User: The target is RNA polymerase subunit sigma-70 from Flavobacteriales, possibly just one domain of it: MNTENQFINALKNPDTQDLAFRKLVSDYKERLYWQIRKIVINHDDADDVLQNTFVKVFENIKKFKGNSSMYTWMYRIATNESLNFINKKSKQMGISGEKFILDKINLLETDPYFEGGIIEIKLHKAIANLPQKQRIIFNMRYFDKMKYEKISEILQTSVGGLKASYHHAKNKIKTILNE

The starting design is a 73-residue minibinder: MSKEEFEALLDKLEAFIDEQVAKRKTKSNKLIILRMLFDLARSRLERYKNDPDYDEVAKILKEWKEEMEREIR

Predicted complex (target, then binder):
């Protein structure tokens, strides 16, 4: 049994769960926060989604079968919670998910938690114009430098489909940035 | 509140959680969730660039603790 399997067992065992989940949060909170932040953009929204993500991880840990790495499994939950958050908030505001995200990006120039310049904002706007799945794939490949095989595990999409989606996303972004 | 007062509040909340875990109450899952939310609240505070709002974070943590106390009773 490898170290990750030992940790998964600790997360499932009532006698060790408290300490194990505290370690889980400590080990993964930053990686998941920034993954979520790239999807929902706003820092407070990212913290809200991060909270929901860890609660979902806790609620579903007994269903986790170890057929992927724990990080891959949690990354999938974080991605789903991010998209659910956007759908819920945009419906409440009577706007599309794309408009919701573009509005958040437009506020980045005045956001004390954003350290990018005008080019980074233009890039985020170009990404926001992608179909949702292409946007997620682009973030994972371009920003996280994630290999296609890893993305395939997280999104449960073939490597061929991922390569095609990323190619499409790159070309659309290049077109937008050259305008 | 001051940073020292906030740290004292965190110590008290940590002690409360540790005491409830040691008692092995039937609501242990909720205590684990409370501890996760406590740790995430600390992380949220660390992301402030300047002058953290200790009063706002303290209010949130106290509300979570009070909710847990109602459920444990």
């Amino acid at each position: 049994m490898n170290t990750e399997n030992q940790f998964i067992n600790a997360l499932k065992n009532p006698d060790t769960q408290d300490l194990a989940f505290r370690k889980l949060v400590s080990d993964y909170k930053e990686r998941l926060y920034w993954q979520i932040r790239k999807i929902v953009i706003n820092h407070d929204d990212a913290d809200d989604v991060l909270q929901n993500t860890f609660v979902k991880v806790f609620e579903n840990i007994k269903k986790f079968k170890g057929n992927s790495s724990m990080y891959t499994w949690m990354y999938r939950i974080a991605t789903n919670e991010s998209l659910n958050f956007i759908n819920k908030k945009s419906k409440q505001m009577g706007i599309s998910g794309e408009k919701f995200i573009l509005d958040k990006i437009n506020l980045l120039e005045t956001d004390p938690y954003f350290e990018g310049g005008i080019i980074e904002i233009k890039l985020h706007k170009a990404i926001a114009n992608l179909p949702q799945k292409q946007r997620i794939i682009f973030n994972m490949r371009y920003f996280d430098k994630m290999k296609y095989e890893k993305i395939s595990e997280i999104l449960q999409t073939s490597v061929g489909g991922l390569k095609a989606s990323y190619h499409h996303a790159k070309n659309k972004i290049k077109t937008i940035l050259n305008e | 509140m001051s940073k020292e007062e906030f740290e004292a509040l965190l110590d008290k909340l940590e002690a409360f959680i540790d005491e409830q875990v040691a008692k092995r109450k039937t609501k242990s899952n909720k205590l684990i969730i409370l501890r996760m939310l406590f740790d995430l609240a600390r992380s949220r505070l660390e992301r402030y660039k300047n002058d953290p709002d200790y009063d706002e974070v303290a209010k949130i943590l106290k509300e979570w603790k009070e909710e847990m106390e109602r459920e444990i009773r």

How does it sit?

Model: The binder's second helix does most of the touching. Its Ile32, Met36 and Leu40 cover a hydrophobic patch that includes target Phe21, Val25, Phe54 and Phe58. Alongside, binder Arg35, Asp39 and Arg44 form salt bridges, and Tyr48, in the following loop, rests against target Tyr113. All structures and outcomes here are computed, not measured. Each trial mutates the binder and is compared with the reference, the best design so far.

User: Predict how Leu37 to Ala with Asp39 to Gly affects complex formation.

Model: It is predicted to be strongly disfavoured, with no reliable pose. In the reference, Leu37 lies against target Gln51 and Asp39 pairs with target Arg22. Alanine has less reach, while glycine has no charge and may loosen the helix.

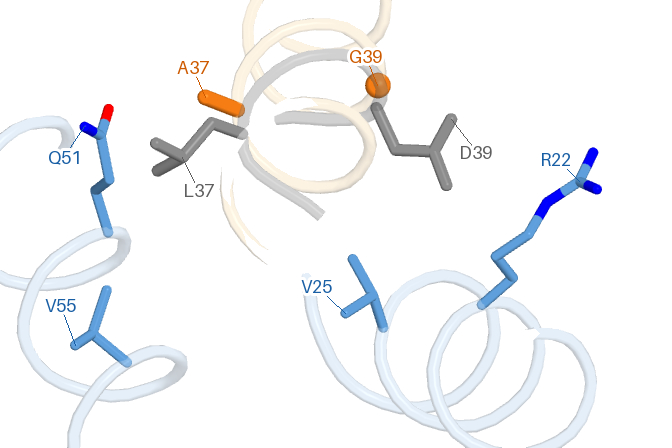
Asp39 to Gly and Leu37 to Ala near target Arg22, Val25, Gln51 and Val55, with old side chains gray, new ones orange and target residues blue. Throughout, dashed lines are the polar contacts of just the one model drawn; the text follows the consensus of the predictions, so the two can differ.

User: Will Met36 to Ile with Pro52 to Gly let the binder engage more strongly?

Model: Yes, much more strongly, by prediction. Ile36 keeps methionine's contacts with target Phe21 and Phe58 but gives up Val25. Loop position 52 makes no lasting contact either way, yet nearby binder Tyr48 gains hydrogen bonds to target Asp47 and the His43 backbone. A stiffer side chain in the patch or a more flexible loop could be responsible. Both mutations enter the reference.

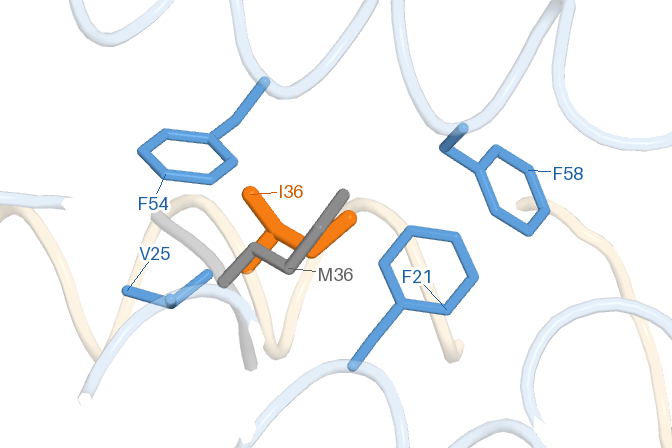
Met36 to Ile beside target Phe21, Val25, Phe54 and Phe58.

User: Give a verdict on Arg44 to Ser with Tyr48 to Leu: tighter, looser or the same?

Model: Looser, as modelled. Arg44 bridges to target Asp44 and Asp48, and Tyr48 hydrogen-bonds to target His43 and Asp47. Neither replacement holds a steady contact, which probably leaves this acidic region poorly anchored.

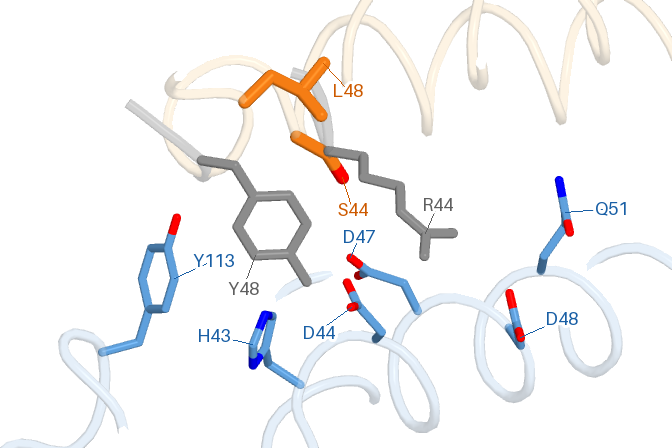
Tyr48 to Leu and Arg44 to Ser near target His43, Asp44, Asp47, Asp48 and Tyr113.

User: Does Ile33 to Met with Arg44 to Gly hurt binding?

Model: Yes, it is predicted to hurt badly, and no dependable complex emerges. Ile33 had rested on target Phe58. Methionine is still hydrophobic, but glycine cannot supply the salt bridges of Arg44 and may destabilize the helix.

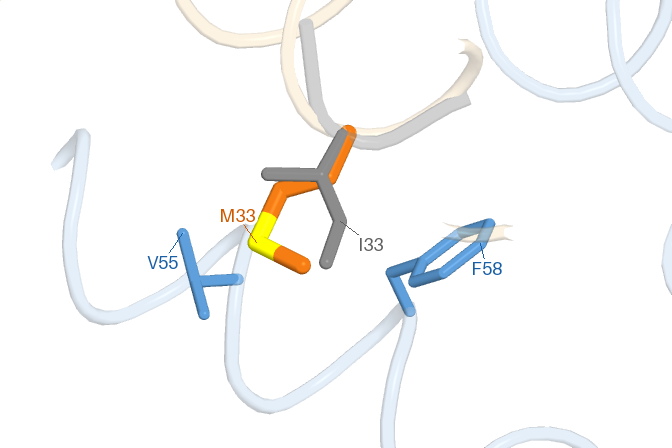
Ile33 to Met beside target Val55 and Phe58.

User: What would you expect from Arg35 to Leu with Asp39 to Glu?

Model: Expect weaker binding, probably. Leu35 still touches target Asp18 and Arg22 but loses the salt bridge to Asp18. Glu39 keeps the bridge to target Arg22 and adds contact with Val25. The missing charge pair is a plausible cause, even though binder Lys27 now pairs with target Asp18.

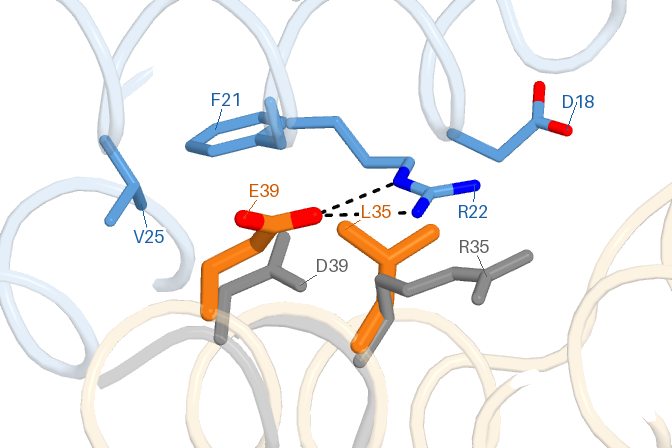
Arg35 to Leu and Asp39 to Glu near target Asp18, Phe21, Arg22 and Val25.

User: Is the interaction likely to be reinforced by Gln20 to Glu with Asn29 to Asp?

Model: Yes, the prediction is a reinforced interaction, and both mutations are carried forward. Position 20, in the first helix, has no persistent target contact, and Asp29 leans on target Phe58 as asparagine did. The contacts don't explain the gain, though aspartate near a helix's start can stabilize it.

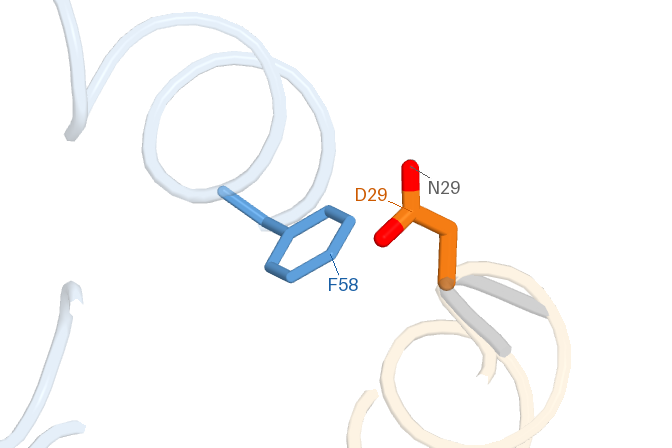
Asn29 to Asp beside target Phe58.

User: How would Val21 to Phe with Tyr48 to Phe affect complex formation?

Model: It is predicted to be disfavoured. Phe21, in the binder's first helix, touches target Asp18 as valine did. Phe48 lacks the hydrogen bonds to target His43 and Asp47 and only grazes Tyr113, suggesting that tyrosine's hydroxyl helps seat the ring.

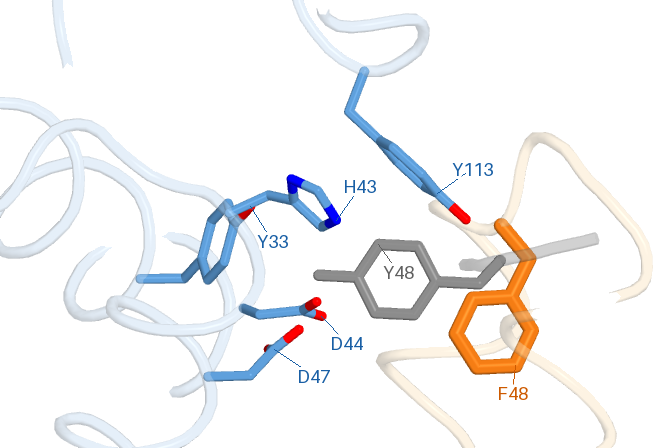
Tyr48 to Phe near target Tyr33, His43, Asp44, Asp47 and Tyr113.

User: Will Ile33 to Arg with Asp39 to Ser strengthen engagement?

Model: No, predicted engagement is far weaker. Arg33 keeps contact with target Phe58, reaches Val55 and pairs with Glu59, but Ser39 loses the bridge to target Arg22. That loss, or placing a charge beside the hydrophobic patch, may outweigh the new pair.

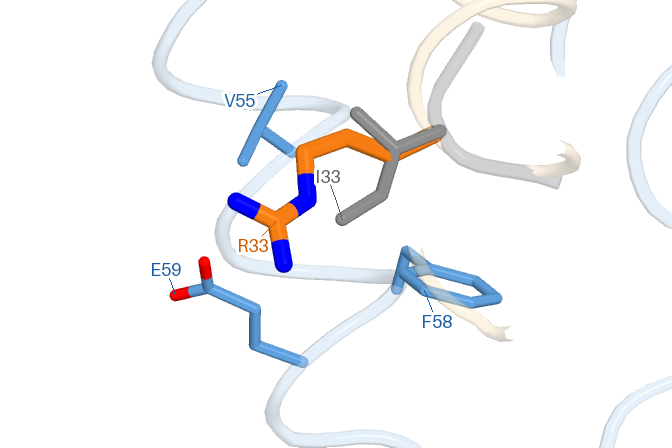
Ile33 to Arg beside target Val55, Phe58 and Glu59.

User: Tighter, looser or the same with Ser43 to Asp and Tyr48 to Pro?

Model: Much looser, in the prediction. Asp43 turns a hydrogen bond with target Lys29 into a salt bridge. Pro48, however, drops tyrosine's hydrogen bonds, and binder Lys49 and Asp51 lose theirs to target Tyr113. Proline may be reshaping the loop.

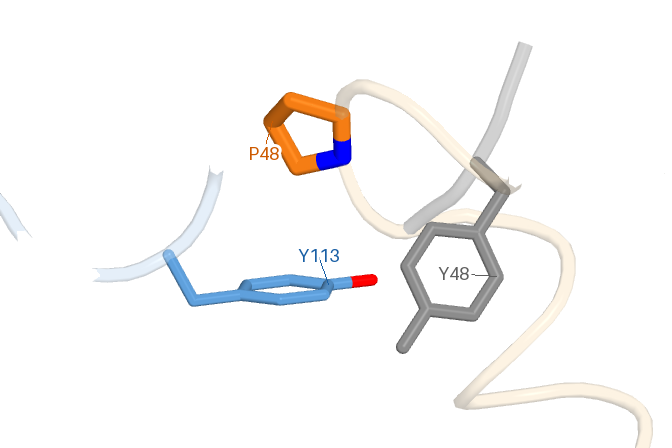
Tyr48 to Pro near target Tyr113, with the old binder laid onto the new pose.

User: Does Arg35 to Tyr with Ile60 to Met harm binding?

Model: Yes, the predicted harm is large, leaving no trustworthy pose. Tyrosine cannot reproduce the salt bridge from Arg35 to target Asp18. Ile60, in the third helix, only brushes target Gln51, though replacing it could disturb the binder's own packing.

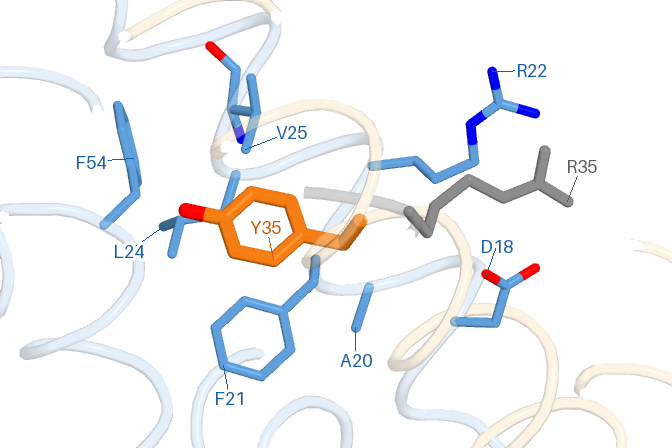
Arg35 to Tyr near target Asp18, Phe21 and Arg22, with the variant laid onto the earlier design's pose.

User: What should I expect from Lys27 to Ala with Asp39 to Met?

Model: Expect weaker binding. Loop position 27 shifts from target Pro14 to Asp18. Met39 lies against target Arg22 and Val25 without a salt bridge, and binder Tyr48 loses its hydrogen bonds to target His43 and Asp47. The added packing apparently fails to compensate.

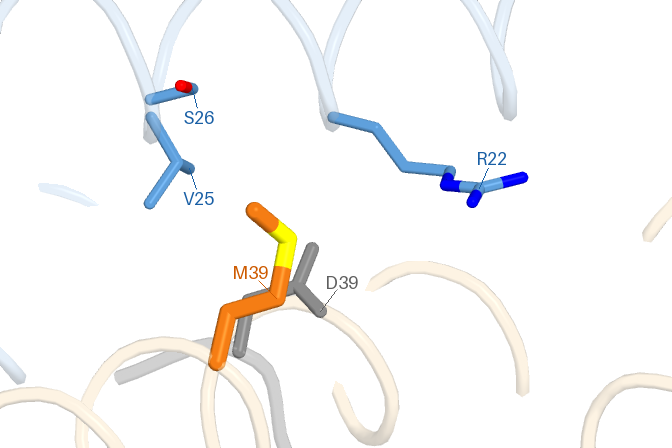
Asp39 to Met beside target Arg22, Val25 and Ser26.

User: Would Glu56 to Lys with Lys62 to Leu reinforce the interaction?

Model: Yes, it is predicted to, and both mutations join the reference. Glu56, in the third helix, had no stable contact, whereas Lys56 bridges to target Asp44 and Asp48. Position 62 stays clear of the target. Reversing a charge beside these aspartates is the likelier explanation, although it is not tested alone. Binder Tyr48 also shifts, now hydrogen-bonding to target Asp44.

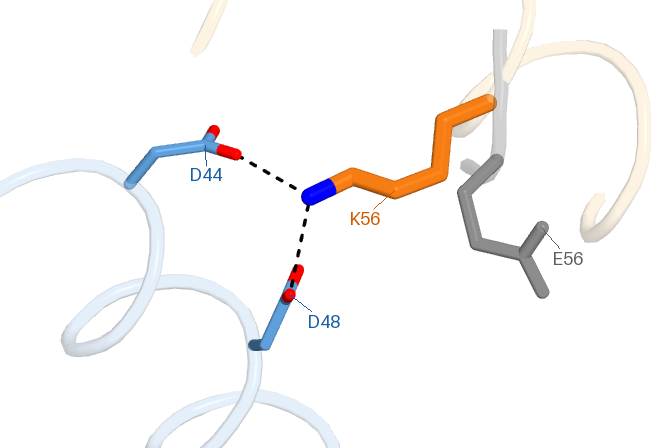
Glu56 to Lys beside target Asp44 and Asp48.

User: Predict the effect of Tyr48 to Val with Asp51 to Val on complex formation.

Model: The prediction is that it is disfavoured. Val48 only skims target His43 and Asp44, and Val51 loses aspartate's hydrogen bond to target Tyr113. Binder Lys49 also lets go of target Pro112 and Tyr113, so the loop seems to depend on polar anchors.

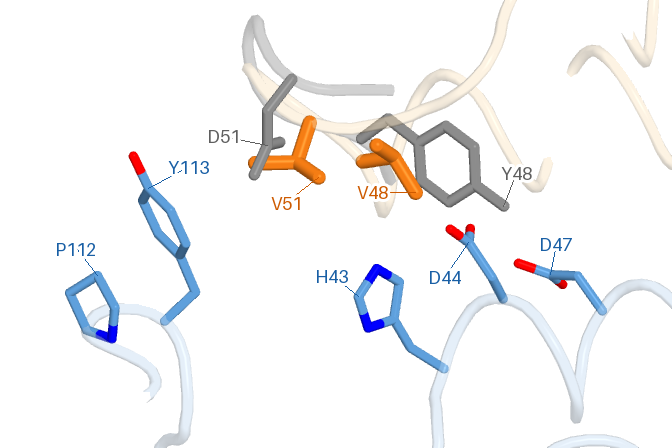
Tyr48 to Val and Asp51 to Val near target His43, Asp44, Asp47, Pro112 and Tyr113.

User: Will the binder engage more strongly with Lys27 to Val and Arg44 to Ser?

Model: No, less strongly, as computed. Val27 settles against target Asp18, which lysine hardly touched. Ser44 hydrogen-bonds to target Asp47 but gives up the bridges to Asp44 and Asp48, probably a poor trade even with binder Lys56 present.

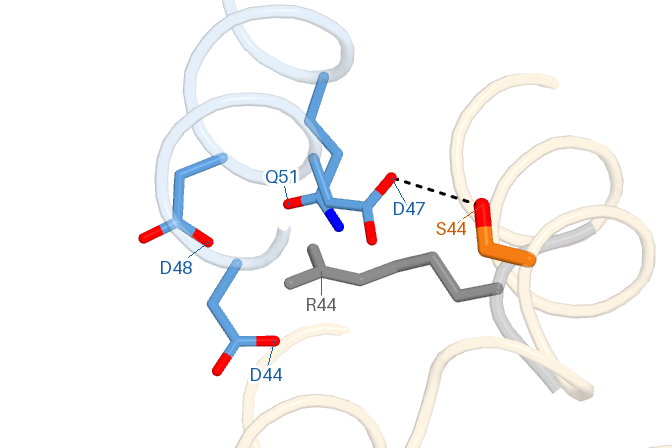
Arg44 to Ser near target Asp44, Asp47, Asp48 and Gln51.

User: What is the verdict on Arg35 to Ser with Ser43 to Gln?

Model: Far looser by prediction, with no credible placement. Serine removes the charge facing target Asp18, and glutamine adds bulk where Ser43 meets target Lys29. Either could contribute.

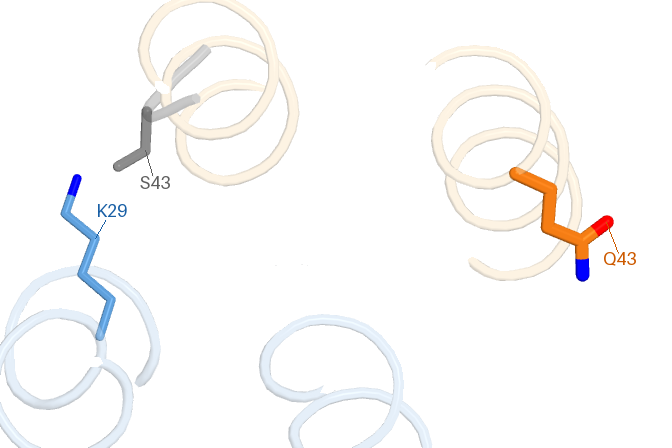
Ser43 to Gln beside target Lys29, with the variant laid onto the earlier design's pose.

User: Does Arg35 to Ala with Lys49 to Arg hurt?

Model: Yes, predicted binding suffers greatly, and the pose is uncertain. Lys49 had hydrogen-bonded to target Pro112 and Tyr113, and arginine at least preserves its charge. Ala35 loses both charge and reach toward target Asp18, making it the stronger suspect.

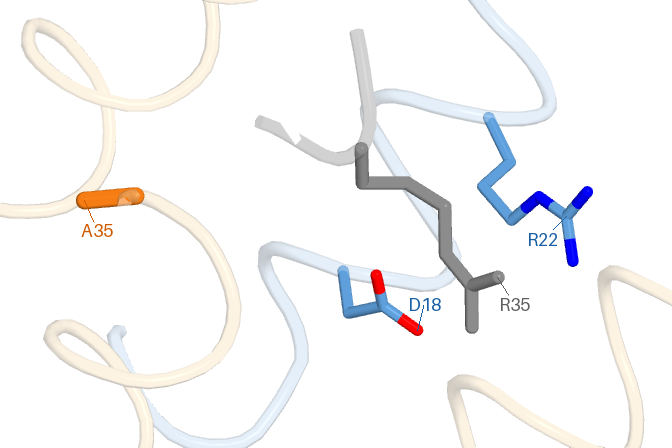
Arg35 to Ala near target Asp18 and Arg22, with the variant laid onto the earlier design's pose.

User: What would you expect from Asp29 to Asn with Ile36 to Met?

Model: Expect much weaker binding. Both mutations restore starting residues. Asn29 still touches target Phe58 and Met36 regains target Val25, while binder Lys49 loses its hydrogen bonds to the target loop. The local contacts don't account for the drop, but it suggests that Asp29, Ile36 or both matter.

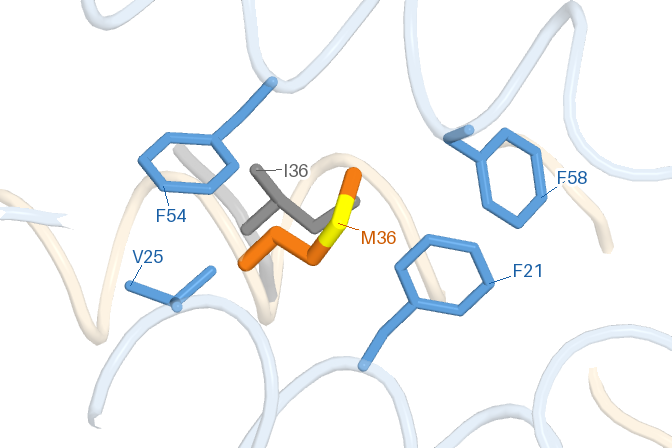
Ile36 to Met beside target Phe21, Val25, Phe54 and Phe58.

User: Is Leu40 to Ser with Lys49 to Ile likely to reinforce the interaction?

Model: No, it is predicted to be severely undermined, without a convincing pose. Leu40 nestles among target Val25, Leu50, Gln51 and Phe54, where a small polar serine would probably leave a gap. Ile49 also lacks lysine's ability to form side-chain hydrogen bonds.

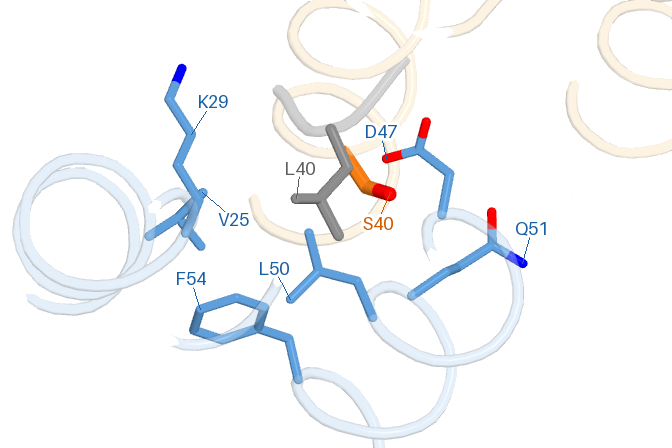
Leu40 to Ser near target Val25, Leu50, Gln51 and Phe54, with the variant laid onto the earlier design's pose.

User: Which design is best overall?

Model: The one combining Gln20 to Glu, Asn29 to Asp, Met36 to Ile, Pro52 to Gly, Glu56 to Lys and Lys62 to Leu. It is predicted to bind far better than the start, with a confidently modelled interface: MSKEEFEALLDKLEAFIDEEVAKRKTKSDKLIILRILFDLARSRLERYKNDGDYDKVAKILLEWKEEMEREIR

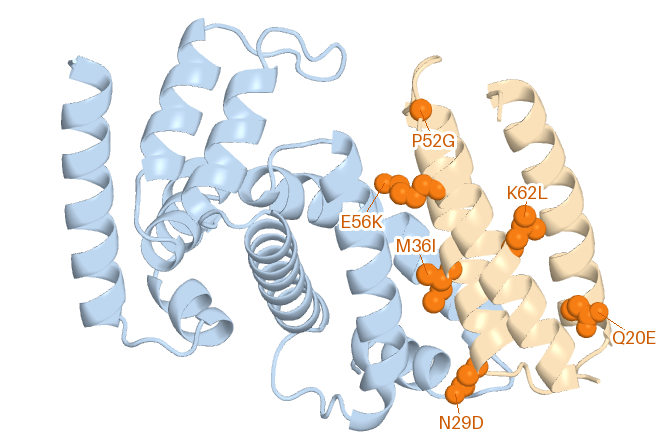
The whole final complex, with the target pale blue, the binder pale orange and side chains that differ from the start as orange spheres.

User: So what does this target want from a binder?

Model: The predictions favour a helix that lays hydrophobic Ile32, Ile33, Ile36 and Leu40 across the target's phenylalanine-rich patch, with Asp29 at its edge. Around that, they favour matching charges: binder Arg35 for target Asp18, Asp39 for target Arg22, and Arg44 and Lys56 for target Asp44 and Asp48. In the binder's loop, they favour Tyr48, Lys49 and Asp51, which hydrogen-bond to target Asp44, Pro112 and Tyr113.

Because mutations come in pairs, each position's share is inferred. Still, the predictions argue against neutralizing those charges, replacing Tyr48, shrinking Leu40 or putting glycine in the binding helix, and a new salt bridge is not enough to rescue a design that gives up established ones or loses its loop contacts.